Designing a minibinder for Luteibacter hemerythrin

This site on hemerythrin from Luteibacter poses a problem of mixed chemistry: acidic, basic and nonpolar side chains lie close together on its helices. A binder must cover the greasy parts without burying a charge that has no partner. Every binding verdict here comes from assessing a predicted structure, so shapes and outcomes alike are computed, not measured.

Target sequence: MSETIFEALRESHAIQRSLMRKLMRSDPGEHRVELFTALRIELAAHEAAEERFLYVPMLMDDRGLHPSRDALADHHKMDDLVEELQTVNHAGRKWTANLSKLSEELHEHLREEERSFFQLGGKILTDRQKTGLAKKYRKEYIAMHKKLASE

Starting 93-residue binder: DDDDDDKELLAILLRLLKVVISAIEAGVDDEAFTGAVAVIRELASARQAEKIIERLEEAKEEHEGNERVVKKLEELIELFKEDAEERRRRRRR

Modelled complex:
């Protein structure tokens, strides 16, 4: 069976976890800025493609409505934290506190998706949808990554 | 209806609108575009439709000079204006 949307999403989840771990351990300086930029781009590209090709299909089913609204609210909270981090000195205590909060939100969100939301998606989506949506997700994810890297 | 629920729903609707705008920019009319528009129309109140229209007007300004994108955004603005007026009439009963 071809790659499913859940397998494609888990690949990005692994990248997000790896970048967050490195960022949490980083010292102030150029490397911290590079890690934060990489995480910001990864998260934004992942969210854009995931919302379009997983959350929207899930919202179309009564069983998916509330979990998808919760997942979108999580994305909103994480985006707010990322925006705050962009406006605060990365060497300061406020930045470190906000990063820790983002890390907590991210890990909880990824865990809930992998433990619960993806299982529900497996019941709602057909096998054809799972593999078709994976291809659309990857195309959108790659395009968003390229767009954000050029800004 | 509770204010907290309304604010959370608006945030969700605006994120779905971002999906719609991205599809218009790409010139794509796929299932995700159609689905996102349908969900927004189903769930948005008249007041929320006004906020959606505000965001679409901003998107028009951002894409000034791109006639194809502006035309699609104007079509959606008109659609949501009609939804907002219809919902206000229902609420007055």

Each trial edits the current lead, initially this starting binder, and is compared with it. Edits always name binder residues.

1. E31, in the binder's second helix, has no steady target contact. Is E31R a stronger binder, a weaker one, or unchanged? It is predicted to be much weaker, with no reliable placement on the target. Lost contacts cannot explain this, though a new positive charge may sit poorly near the target's K136.

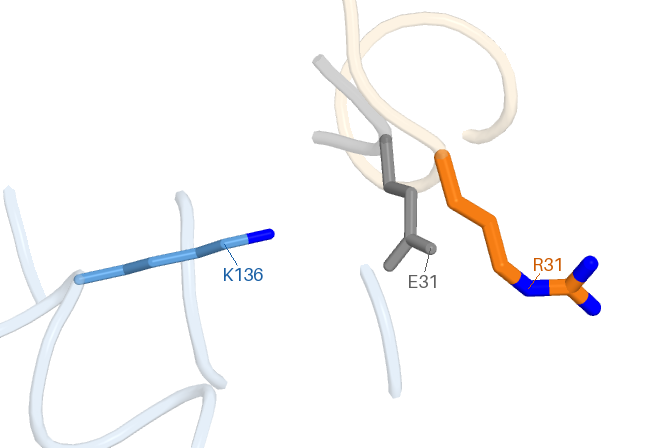
E31R near the target's K136, with the old side chain gray, the new one orange and target residues blue. Dashes in these pictures mark polar contacts in a single prediction; some don't hold up in repeat predictions, and the text doesn't count them.

2. Binder E25, in the first helix, and E31 make no steady contact, while A32 grazes the target's R52 and V56. Does E25S/E31Q/A32G improve binding? No, predicted binding is worse, and the docking becomes uncertain. Removing acids near basic target residues could hurt, as could a helix-loosening glycine, but the effects cannot be separated.

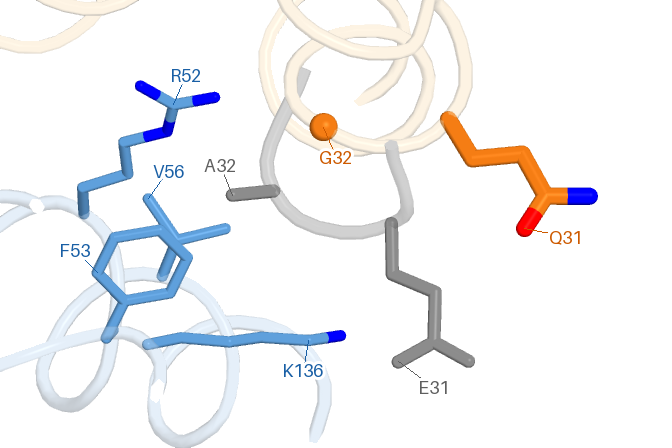
A32G and E31Q, overlaid on the earlier pose, with target R52, F53, V56 and K136.

3. R15, in the binder's first helix, forms salt bridges with the target's E47, E51 and D79 and rests against L72, H75 and H76. What is the expected effect of R15H? It is expected to diminish binding greatly, and no dependable pose emerges. Histidine is shorter and mostly neutral, so it probably cannot satisfy this acidic cluster.

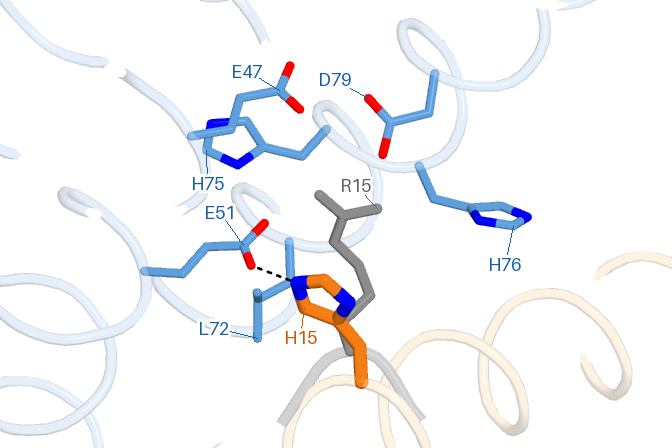
R15H with target E47, E51, L72, H75, H76 and D79.

4. The binder's neighboring L16 lies against the target's L59. Does L16K retain, exceed or fall short of the current lead's binding? It falls far short in the prediction, which no longer settles on a pose. Lysine likely brings a charge into a spot suited to leucine's shape and nonpolar surface.

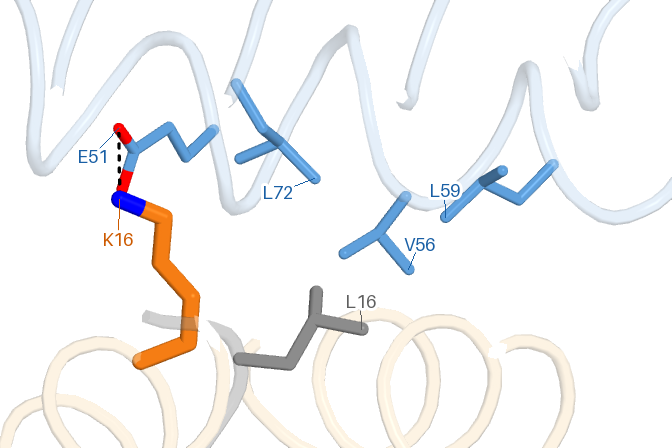
L16K with target E51, V56, L59 and L72.

5. S22, farther along the binder's first helix, has no steady partner. Is S22R stronger, weaker or unchanged? It is predicted to be much stronger and becomes the current lead. The arginine brushes the target's A48 and M144, and binder V39 now meets target L59. Such light contacts hardly explain so large a gain, but the longer side chain may help seat the binder.

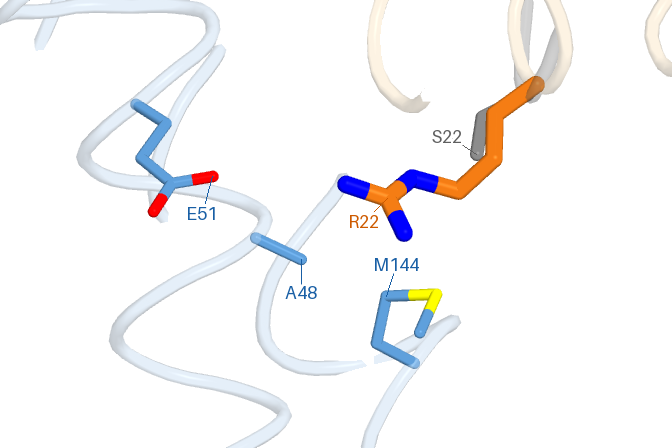
S22R with target A48, E51 and M144.

6. Binder R15 holds the acidic cluster, loop residue V28 grazes the target's R52, and V39 in the second helix touches target L59. Does R15H/V28D/V39F bind better? No, modelled binding is worse. H15 hydrogen-bonds to target E51 but loses the salt bridges. D28 pairs with R52, and F39 spreads across target L59, L65 and R69. These additions may partly offset the loss of arginine.

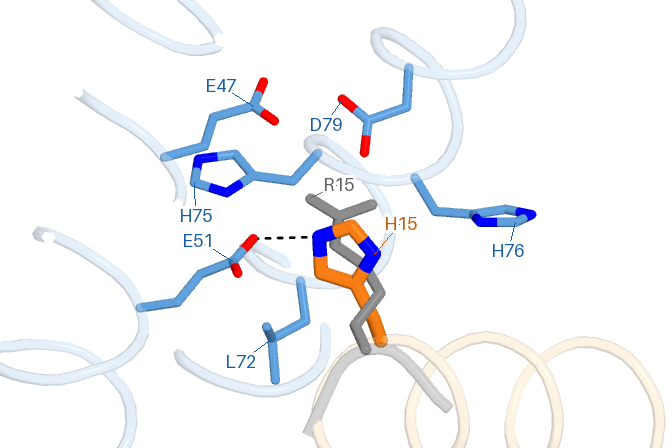
R15H with target E47, E51, L72, H75, H76 and D79.

7. A32, in the binder's second helix, now rests on the target's R52. What should A32E do to binding? It is expected to enhance it, and the current lead now carries S22R/A32E. The glutamate lies along target R52, F53 and P57 and forms a salt bridge with K136, while binder V19 and A36 gain contact with target E51 and V56, respectively. Glutamate seems to suit this spot because its stem can cover nonpolar surface while its tip reaches the lysine.

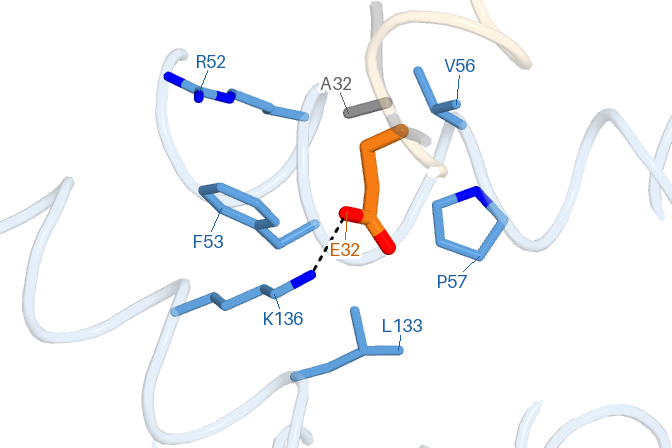
A32E with target R52, F53, V56, P57, L133 and K136.

8. A26, late in the binder's first helix, makes no steady contact. Does A26R retain, exceed or fall short of the current lead's binding? It roughly retains it in the prediction and is not kept. The arginine forms a salt bridge with the target's E140 but also approaches the positive R52, so attraction and repulsion may cancel.

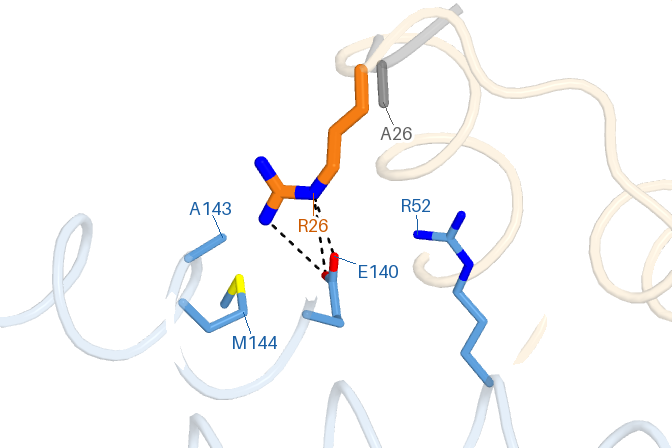
A26R with target R52, E140, A143 and M144.

9. Binder R15 bridges the acidic cluster, R22 leans on target M144, and E32 pairs with target K136. Is R15L/R22E/E32S stronger, weaker or unchanged? It is predicted to be much weaker, without a trustworthy pose. Leucine cannot form salt bridges, and both earlier gains are replaced too, so no single edit can take the blame.

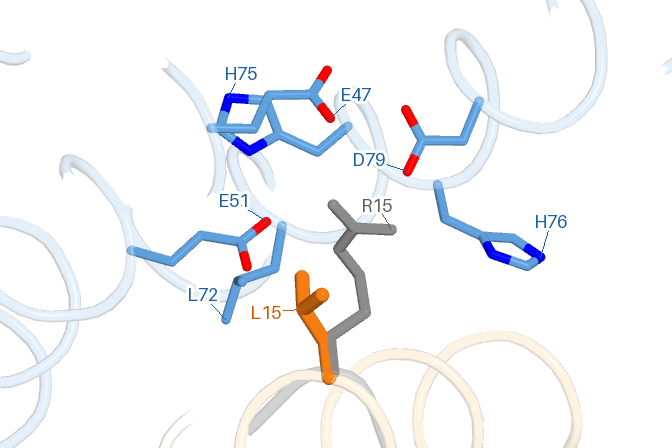
R15L, overlaid on the earlier pose, with target E47, E51, L72, H75, H76 and D79.

10. In the current lead, R15 still pairs with the target's E47, E51 and D79. Does R15H improve binding now that binder R22 and E32 are present? No, predicted binding drops sharply and the placement is again uncertain. The added contacts apparently cannot stand in for arginine's reach and charge.

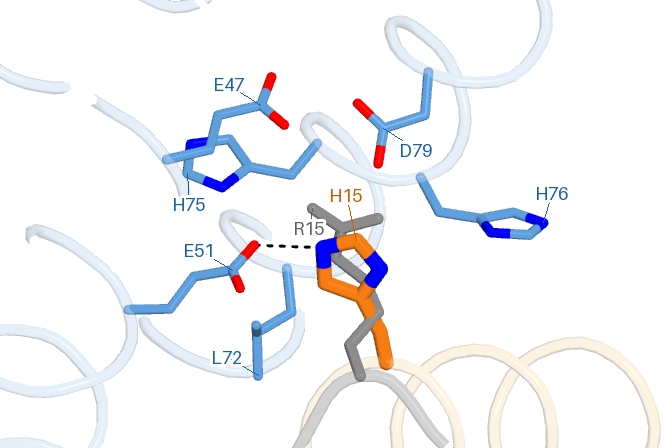
R15H with target E47, E51, L72, H75, H76 and D79.

11. Binder L16 now touches both L59 and L72 of the target. What is the expected effect of L16F? It is expected to diminish binding greatly, leaving no reliable pose. Phenylalanine is nonpolar too, but its rigid ring may not fit between these leucines. Together with L16K, this suggests that shape matters here as well as greasiness.

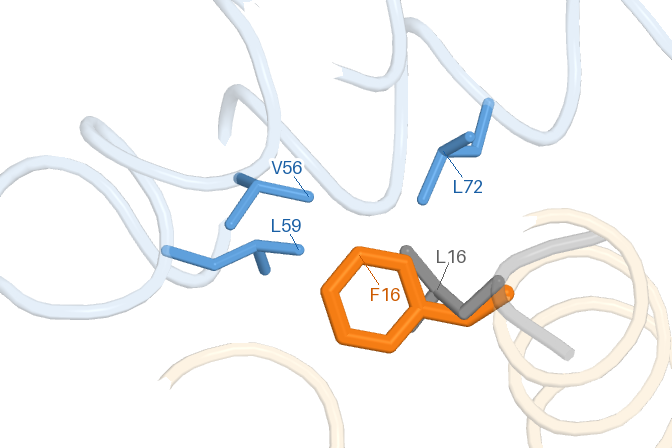
L16F with target V56, L59 and L72.

12. Binder E31 still has no steady partner. Does E31F retain, exceed or fall short of the current lead's binding? Its computed binding falls far short. F31 finds no partner either. Binder L43 gains contact with target R69, but E32 loses target F53, P57 and K136. Since arginine also fares badly here, E31 may help position the second helix indirectly.

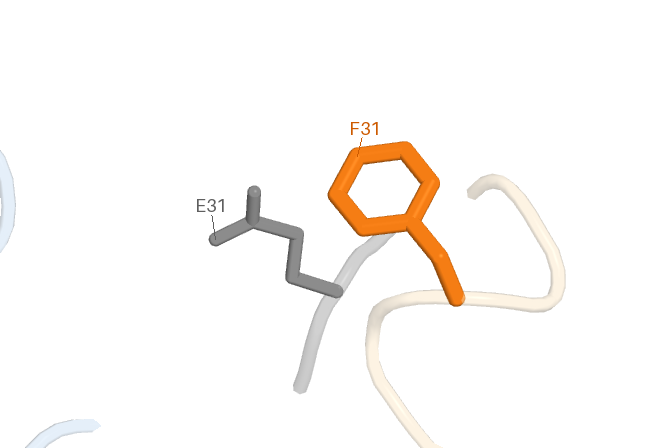
E31F, with no target residue close enough to be drawn.

13. Binder I12, in the first helix, touches the target's R69, L72 and A73, while L16 meets L59 and L72, and R22 meets M144. Is I12L/L16I/R22I stronger, weaker or unchanged? It is predicted to be much weaker, with no convincing docked arrangement. Exchanging leucine and isoleucine moves a branch point and could spoil a close fit, though losing R22 might also account for the drop.

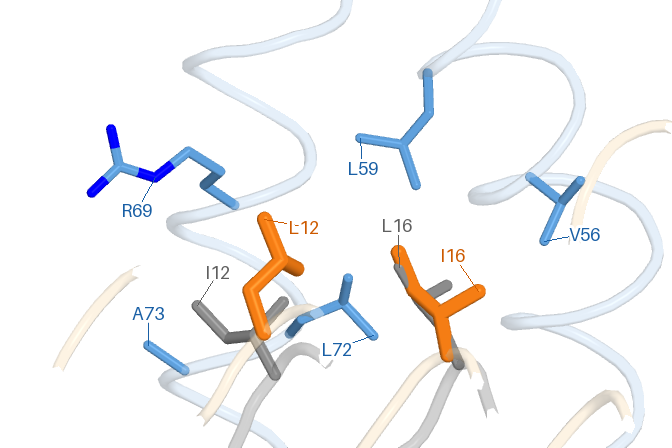
I12L and L16I with target V56, L59, R69, L72 and A73.

14. Binder A26 and the third helix's A49 lack steady contacts, and V28 only grazes the target's R52. Does A26R/V28E/A49V bind better? Yes, predicted binding goes up, and all three edits join the current lead. R26 pairs with target E140 and E28 with target R52, although each is also near a like charge. V49 has no steady partner, and binder L43 gains contact with target L65. Since A26R alone changed little, E28 may complete a network of alternating charges, but neither its share nor that of V49 is isolated.

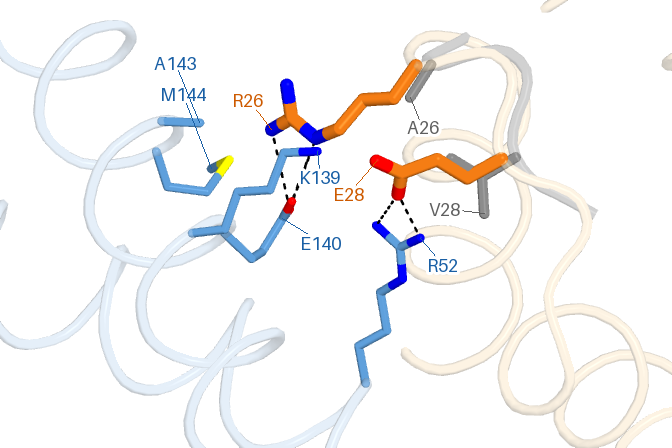
A26R and V28E with target R52, K139, E140, A143 and M144.

15. Binder L9, in the first helix, brushes target R69, R15 holds the acidic cluster, and loop residue D30 pairs with target R52. What should L9V/R15H/D30G do to binding? It is expected to diminish it, so the current lead stays. V9 still brushes R69. H15 keeps the packing against target L72, H75 and H76 and hydrogen-bonds to E51, but the salt bridges of R15 and D30 are gone, which plausibly explains the decline.

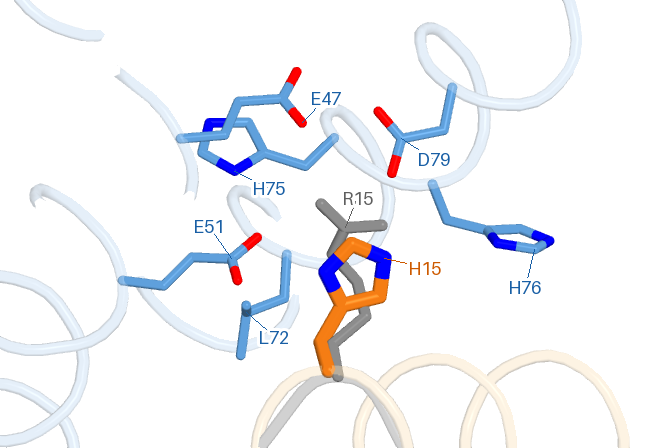
R15H with target E47, E51, L72, H75, H76 and D79.

The best design overall comes from trial 14 and carries S22R/A26R/V28E/A32E/A49V. It is predicted to bind far better than the starting binder, with a confidently modelled interface.

Final sequence: DDDDDDKELLAILLRLLKVVIRAIERGEDDEEFTGAVAVIRELASARQVEKIIERLEEAKEEHEGNERVVKKLEELIELFKEDAEERRRRRRR

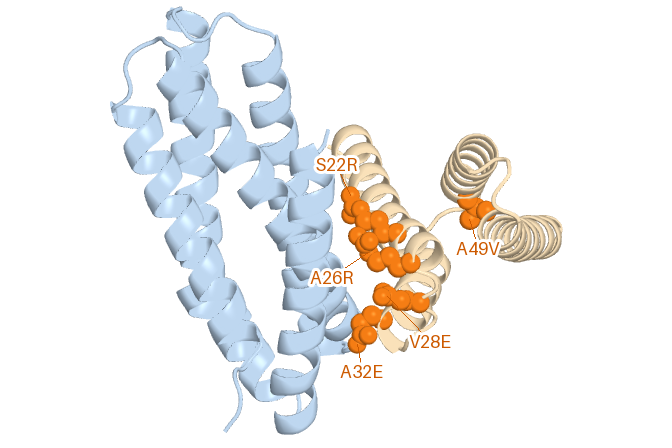
The whole final complex, with the target pale blue, the binder pale orange and side chains that differ from the start as orange spheres.

The predictions favor a binder whose first helix places arginine at position 15, facing the target's E47, E51 and D79. Around it they favor close-fitting nonpolar side chains: L16 against target L59 and L72, and I12 against R69, L72 and A73. A long arginine at position 22 extends the interface to target M144.

The loop and second helix do best with acids facing the target's basic residues: E32 for K136, and E28 and D30 for R52. Binder R26, paired with target E140, is favored only in combination with other edits. Binder A36, V39 and L43 add nonpolar contact with target V56, L59 and L65, respectively. The predictions argue against replacing R15, putting lysine or phenylalanine at position 16, or swapping E31 for arginine or phenylalanine, even though it has no steady target contact.